# Tuning a nanobody against ribosomal protein S18-alanine N-acetyltransferase

The target, ribosomal protein S18-alanine N-acetyltransferase from Chloroflexota: MNDEGRIRLRPMSAADLAHVNVIEQRSFHTPWPEKAFAEALSHNQSALCWVAEWVEENQPPKVVADAVVWLILDEAHIGTLAVHPDYRARSIARKLLAKVLLEAIRFGATHALLEVRAGNLIAHHLYRKFGFDVVGIRKGYYQESGEDALLMTLNPLVTEKLADLLVSR

The starting nanobody: EVKLVESGGGLVQPGGSLRLSCAASGSLSILYSVGWYRQTPGKQRDLVADIILYVLIHYGDSVKGRFTISRDNTKNTVYLQMNSLKPEDTAVYYCYGRRFPVGEYWGQGTQVTVSS

Predicted complex (target, then binder):
């Protein structure tokens, strides 16, 4: 696969919602509905909504990933993180997550939290690169499959480590 | 430190409506998940509706289209609007909140009875 484009990270806007909805539909069994993203955008002091664009010469930028992170007290809750299937394995999820967590630090977050399907090994590898640790298991959390969720925490959030994850190859 | 107290239950005829309220004594904003479960005698509690991360709303299959959940963090209240009630909706309704990673908060329950 030729990766001649580059990644550009920016805040999500209402104009992105159709593309974000497609990414979610292709990424999850129970995707976030478009209405949920619109609602998250309306809480711009409590929700960090970001996208990644794939930028190539002579092509309009293409939205290929999305992330929403909620700020509750000093906690950054990762609500969704998805990359369009055709753009996976290009470090897009890692760079987008690193960027959004750096923004979360600026808004006062000290640690991050998430739930992830026990069988999602790709996501587990990504989160372990950040230093997330499993702190619990919620049995049968995903109703459609009966699958367990792993509860993971990254504590503390460290600016220098996240910056390295953002800029590394 | 969140205490949840339900109100609005009662007796209603089939086809009627009720609005349940759940008042929190602490801040609802520390709960990433809030919602309603119901229980009939001899059965486990079933999900009625919940709101996750302010935006993800789920309903039990038997109540979709008839019930609406909402939350108002400034009033520290979760609401359940129940329309087109059926005898099958008769149950004790519990307000529920969850805080990561394992915090769970339950109200005392309020009885809803739909008499045929």
């Amino acid at each position: 696969m030729n990766d001649e484009g580059r990644i550009r990270l920016r805040p999500m806007s209402a104009a992105d919602l159709a593309h974000v909805n497609v990414i979610e539909q292709r990424s999850f069994h129970t995707p976030w509905p478009e209405k949920a993203f619109a609602e998250a955008l309306s809480h711009n002091q409590s929700a960090l909504c970001w996208v990644a664009e794939w930028v190539e010469e002579n092509q309009p930028p293409k939205v290929v990933a999305d992330a929403v992170v909620w700020l509750i007290l000093d906690e950054a809750h990762i609500g969704t993180l998805a990359v369009h299937p055709d753009y996976r394995a290009r470090s897009i999820a890692r760079k987008l997550l690193a960027k959004v967590l750096l923004e979360a630090i600026r808004f006062g977050a000290t640690h991050a939290l998430l739930e992830v399907r026990a069988g999602n090994l790709i996501a587990h590898h990504l989160y372990r690169k950040f230093g997330f640790d499993v702190v619990g298991i919620r049995k049968g959390y995903y109703q459609e499959s009966g699958e367990d969720a792993l509860l993971m925490t990254l504590n503390p959030l460290v600016t220098e480590k996240l910056a390295d994850l953002l800029v590394s190859r | 430190e969140v205490k949840l107290v339900e109100s609005g239950g009662g007796l209603v005829q089939p086809g009627g409506s009720l609005r349940l309220s759940c008042a929190a004594s602490g801040s609802l904003s520390i709960l990433y998940s809030v919602g309603w479960y119901r229980q009939t005698p001899g059965k486990q509690r079933d999900l009625v509706a919940d709101i996750i991360l302010y935006v993800l709303i789920h309903y039990g299959d038997s109540v979709k289209g008839r019930f609406t959940i909402s939350r108002d963090n400034t009033k520290n209240t979760v609401y359940l609007q129940m329309n087109s009630l059926k005898p099958e909706d008769t149950a004790v309704y519990y307000c529920y909140g969850r805080r990561f990673p394992v915090g769970e908060y339950w109200g005392q329950g309020t009885q809803v009875t739909v008499s045929s």

The site spanned target strands bearing W70, E75, H77, L113, E115 and R138, a helix bearing A36 and E39, and loop residues including W32 and L73. Nanobody positions are numbered sequentially, without an antibody numbering scheme. All structures and outcomes here were predicted rather than measured, and real binding may differ.

## CDR2 and CDR3 at W70 and R138

Round 1 changed Y to E at position 54. The variant was predicted to bind the target worse than the starting design. The tyrosine had rested against target W70, whereas the glutamate variant could not be placed reliably. Losing an aromatic contact may have mattered in this background, and the mutation was dropped.

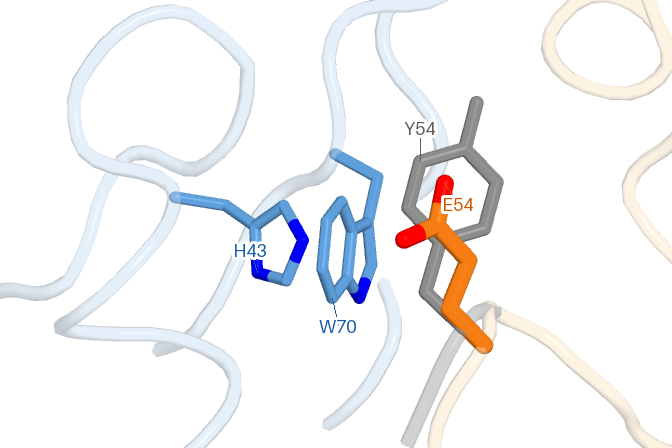
Y54E near target H43 and W70, with the old side chain gray, the new one orange and target residues blue. Here and below, any dashes link polar atoms that lie close in one sampled model; some don't hold up in repeat predictions, and the text doesn't count them.

Round 2 changed R to F at position 98. It seemed from the prediction that this variant bound more strongly, and it became the current lead. The arginine had sat close to target R138, positive against positive. Phenylalanine kept the contact, probably with less repulsion, and aromatic rings generally pair well with arginine. Nanobody Y96 also gained a hydrogen bond to R138, while the backbone of P101 lost one.

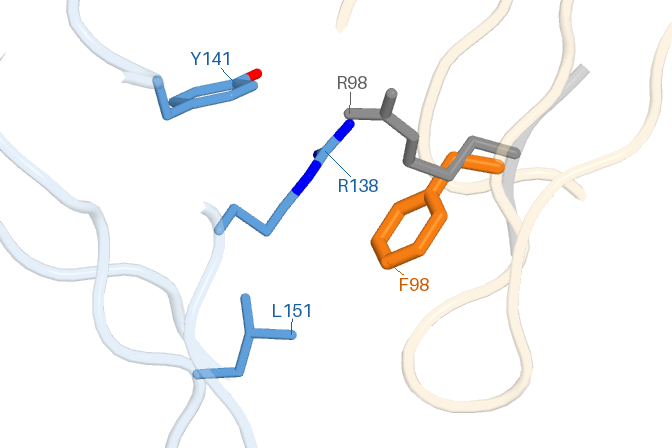
R98F with target R138, Y141 and L151.

Round 3 combined Y to E at position 54 with P to L at position 101. Together they left predicted affinity higher, and both were carried forward. E54 now lay against target W70, as tyrosine had. Proline had only grazed target L113 and V135, but leucine settled against this hydrophobic pair. That was a plausible source of the gain, though the leucine was never tested alone.

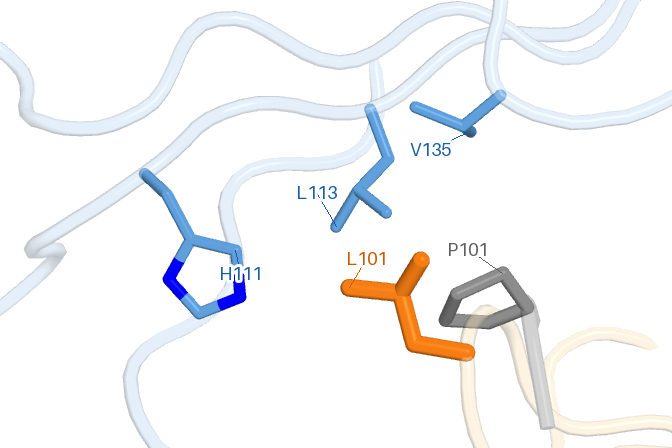
P101L with target H111, L113 and V135.

## Across the three binding loops

Round 4 changed S to Y at position 29 and D to L at position 50. With these in place, modelled binding fell sharply, and the current lead stood. S29 had brushed target I72, and D50 had hydrogen-bonded to target Y141. The variant had no dependable pose. Either the added bulk or the loss of a polar partner could have been responsible.

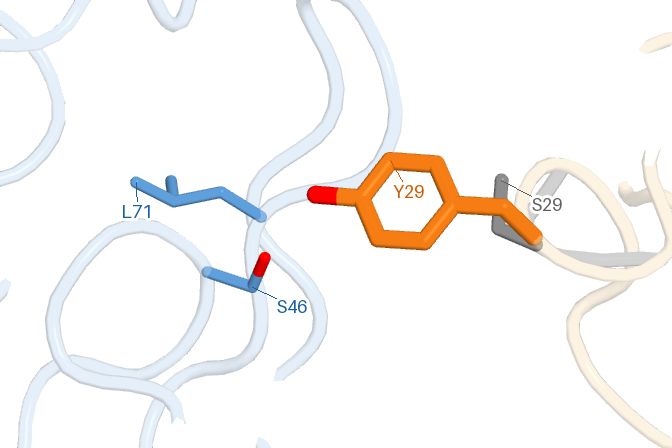
S29Y, laid onto the earlier design's pose, with target S46 and L71.

Round 5 changed I to K at position 57 and F to M at position 100. The pair appeared to improve predicted binding, and both joined the current lead. Neither residue at 57 touched the target consistently. Methionine kept phenylalanine's contacts with target H77, L113 and L114, and exchanged L151 for E115. Its flexible chain may have fitted these strands better, although a contribution from K57 could not be excluded.

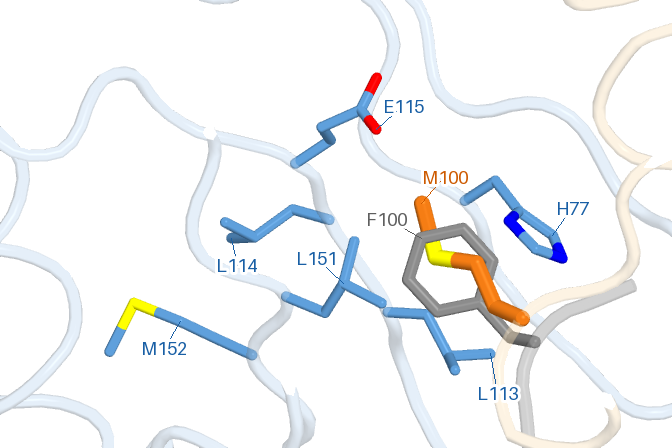
F100M with target H77, L113, L114, E115, L151 and M152.

Round 6 changed L to P at position 31. This variant was predicted to bind far worse than the current lead and was discarded. Both residues only skimmed target I72, but the nanobody's neighbouring I30 lost its contact with target L73. Proline restricts the backbone, so it may have reshaped CDR1.

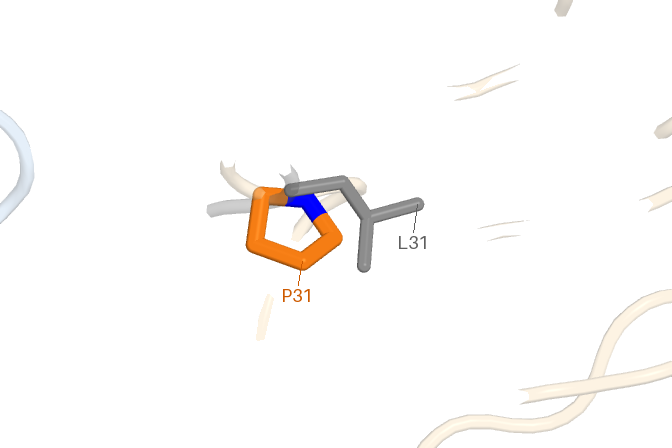
L31P, with no target residue close enough to be drawn.

Round 7 changed L to R at position 56. In the model, the variant seemed to bind less strongly than the current lead, so leucine stayed. Arginine retained the contact with target W32 and added a hydrogen bond to the backbone of target T30. The contacts did not explain the decline, though partly burying a charge can cost more than a hydrogen bond repays.

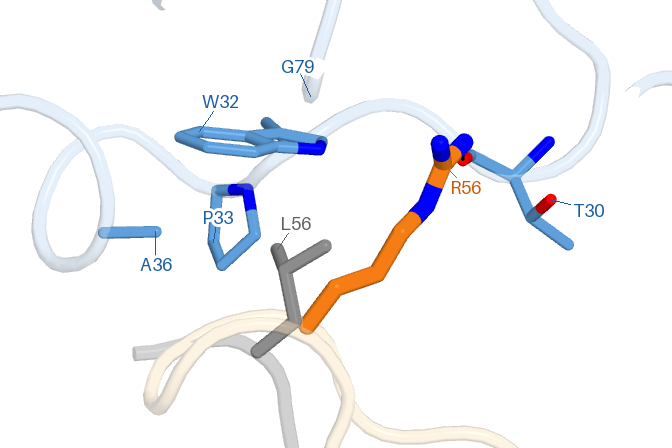
L56R with target T30, W32, P33, A36 and G79.

## The W70 face and the L113 strand

Round 8 changed L to G at position 53 and M to Q at position 100. These left predicted affinity much lower, and neither was kept. L53 had leaned on target W70 and H77, and M100 had covered the stretch from L113 to E115. No convincing pose emerged for the variant. Deleting one hydrophobic side chain and making another polar probably weakened the packing, in unknown shares.

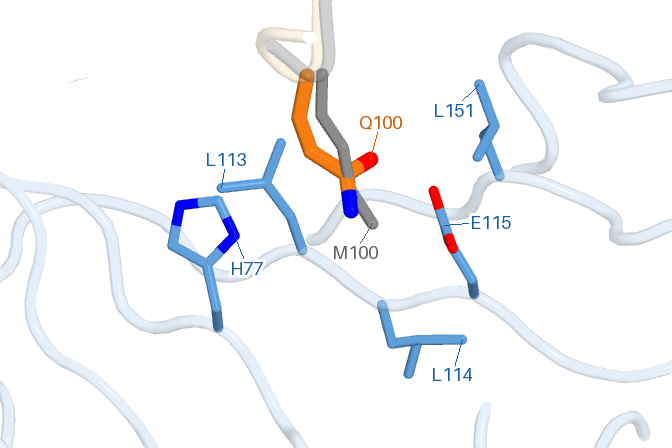
M100Q with target H77, L113, L114, E115 and L151.

Round 9 changed V to L at position 55 and M to I at position 100. With both in place, computed binding fell, and the current lead remained. Leucine kept valine's contacts with target W32, E39 and W70 but traded A36 for A40. Isoleucine held L113 and reached L151 while losing H77, L114 and E115. Both mutations preserved hydrophobicity, suggesting that shape mattered at one or both positions.

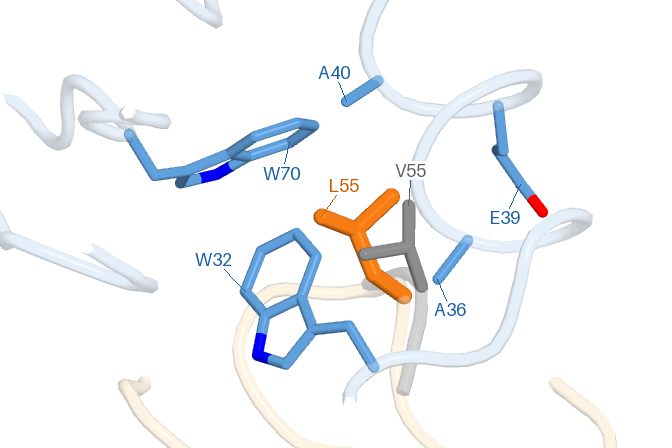
V55L with target W32, A36, E39, A40 and W70.

Round 10 changed L to Y at position 53 and V to I at position 55. The pair appeared to impair predicted binding and was set aside. Both larger residues kept the old contacts, with tyrosine adding target I72 and G79 and isoleucine adding A40. However, nanobody Y32 no longer lay against target H77, so the extra bulk may have disturbed nearby packing.

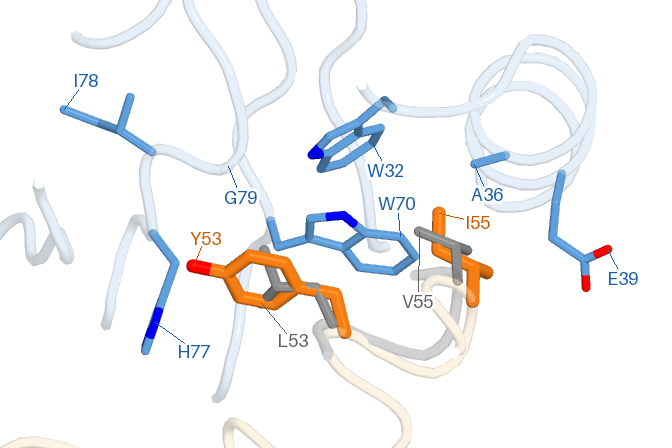
V55I and L53Y with target W32, A36, E39, W70, H77, I78 and G79.

## Around E75, R138 and the flanking surfaces

Round 11 changed R to N at position 99 and L to Y at position 101. The variant was predicted to bind far worse and was not kept. R99 had formed a salt bridge with target E75, whereas the shorter, neutral asparagine found no stable partner. Tyrosine gave up leucine's place on L113 and V135 for glancing contact with E75 and H111. Either loss could have driven the decline.

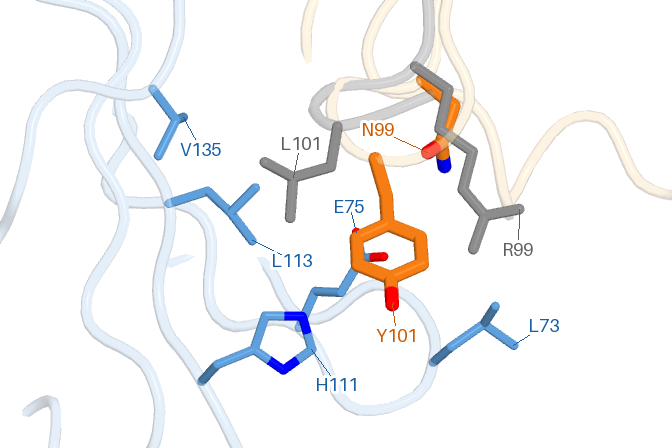
L101Y and R99N with target L73, E75, H111, L113 and V135.

Round 12 changed Y to F at position 96. The prediction suggested that this variant bound about as strongly as the current lead, which kept its tyrosine. Removing the hydroxyl ended the hydrogen bond to target R138 and left only a light touch. That bond apparently contributed little overall.

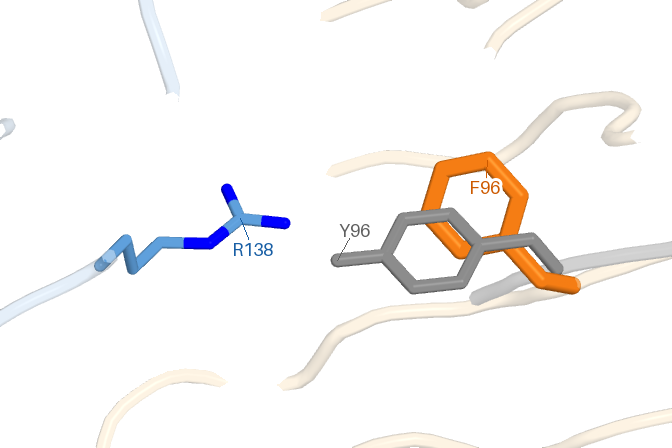
Y96F with target R138.

Round 13 changed I to F at position 30 and R to S at position 99. These left modelled affinity far lower, and both were dropped. Phenylalanine met target L73 as isoleucine had, but serine lost the salt bridge to E75, and nanobody L101 slipped off target V135. Together with round 11, this suggested that R99 anchored CDR3, although neither round isolated it.

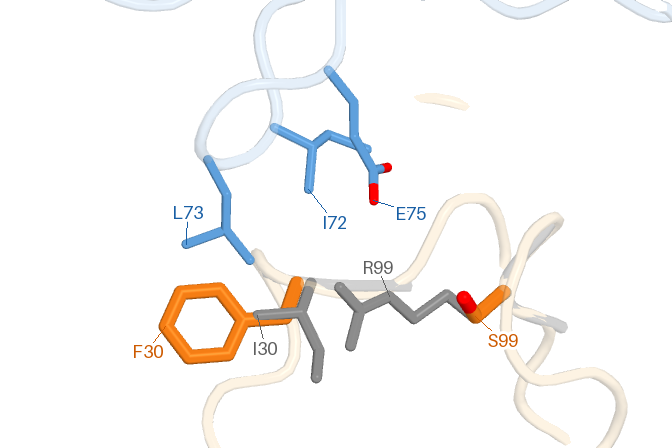
I30F and R99S with target I72, L73 and E75.

Round 14 changed E back to Y at position 54 and F to I at position 98. With these in place, predicted binding fell steeply, and the current lead stood. Either residue at 54 contacted target W70. F98 had by now rested against both R138 and L151, but isoleucine scarcely reached R138, and nanobody M100 lost target L114. The missing ring at 98 was the likelier cause, though the reversion may have contributed.

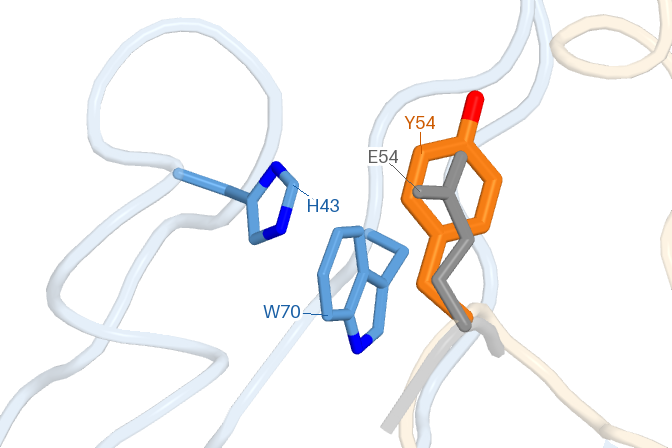
E54Y with target H43 and W70.

Round 15 changed I to F at position 30 and V to I at position 55. The pair appeared to impair computed binding and was not adopted. Position 30 still met target L73, and isoleucine again added A40 to valine's contacts, so no lost contact explained the result. The decline was milder than in round 13, consistent with a cost there from replacing R99.

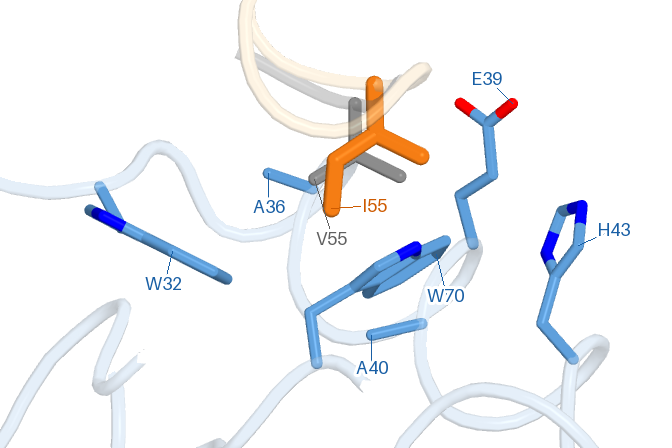
V55I with target W32, A36, E39, A40, H43 and W70.

## The interface as a whole

The best design came from round 5 and carried Y54E, I57K, R98F, F100M and P101L. It was predicted to bind far better than the starting nanobody, with moderate confidence in the modelled interface.

Its sequence: EVKLVESGGGLVQPGGSLRLSCAASGSLSILYSVGWYRQTPGKQRDLVADIILEVLKHYGDSVKGRFTISRDNTKNTVYLQMNSLKPEDTAVYYCYGFRMLVGEYWGQGTQVTVSS

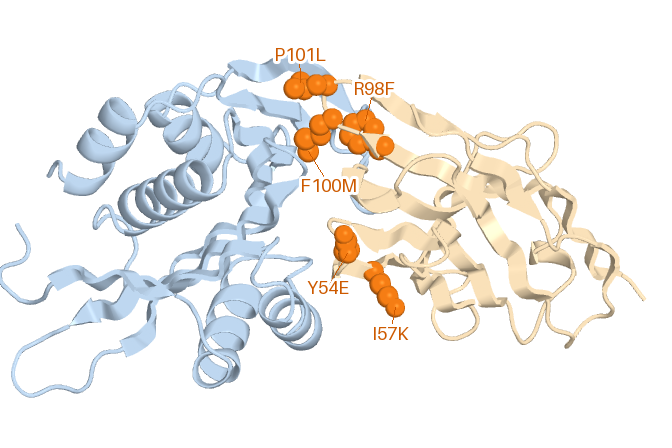
The whole final complex, with the target pale blue, the nanobody pale orange and side chains that differ from the start as orange spheres.

In CDR3, the predictions favored an aromatic ring at 98 against target R138 and L151, and a long, positive side chain at 99 facing E75. They also favored flexible, hydrophobic methionine at 100 along L113 to E115, with leucine at 101 on L113 and V135. The hydroxyl at 96 looked dispensable.

In CDR2, they favored the original aliphatic residues, with L53 on target W70 and H77, V55 between W32, W70 and the helix, and L56 on W32. The preference at 54 remained unclear. CDR1 contributed I30 on target L73 and Y32 on H77 and E115, though Y32 was never varied.

The clearest things to avoid were arginine at 98 beside target R138, proline at 31 and arginine at 56. Variants that removed R99 or enlarged V55 were also consistently predicted to bind worse, although each carried another mutation.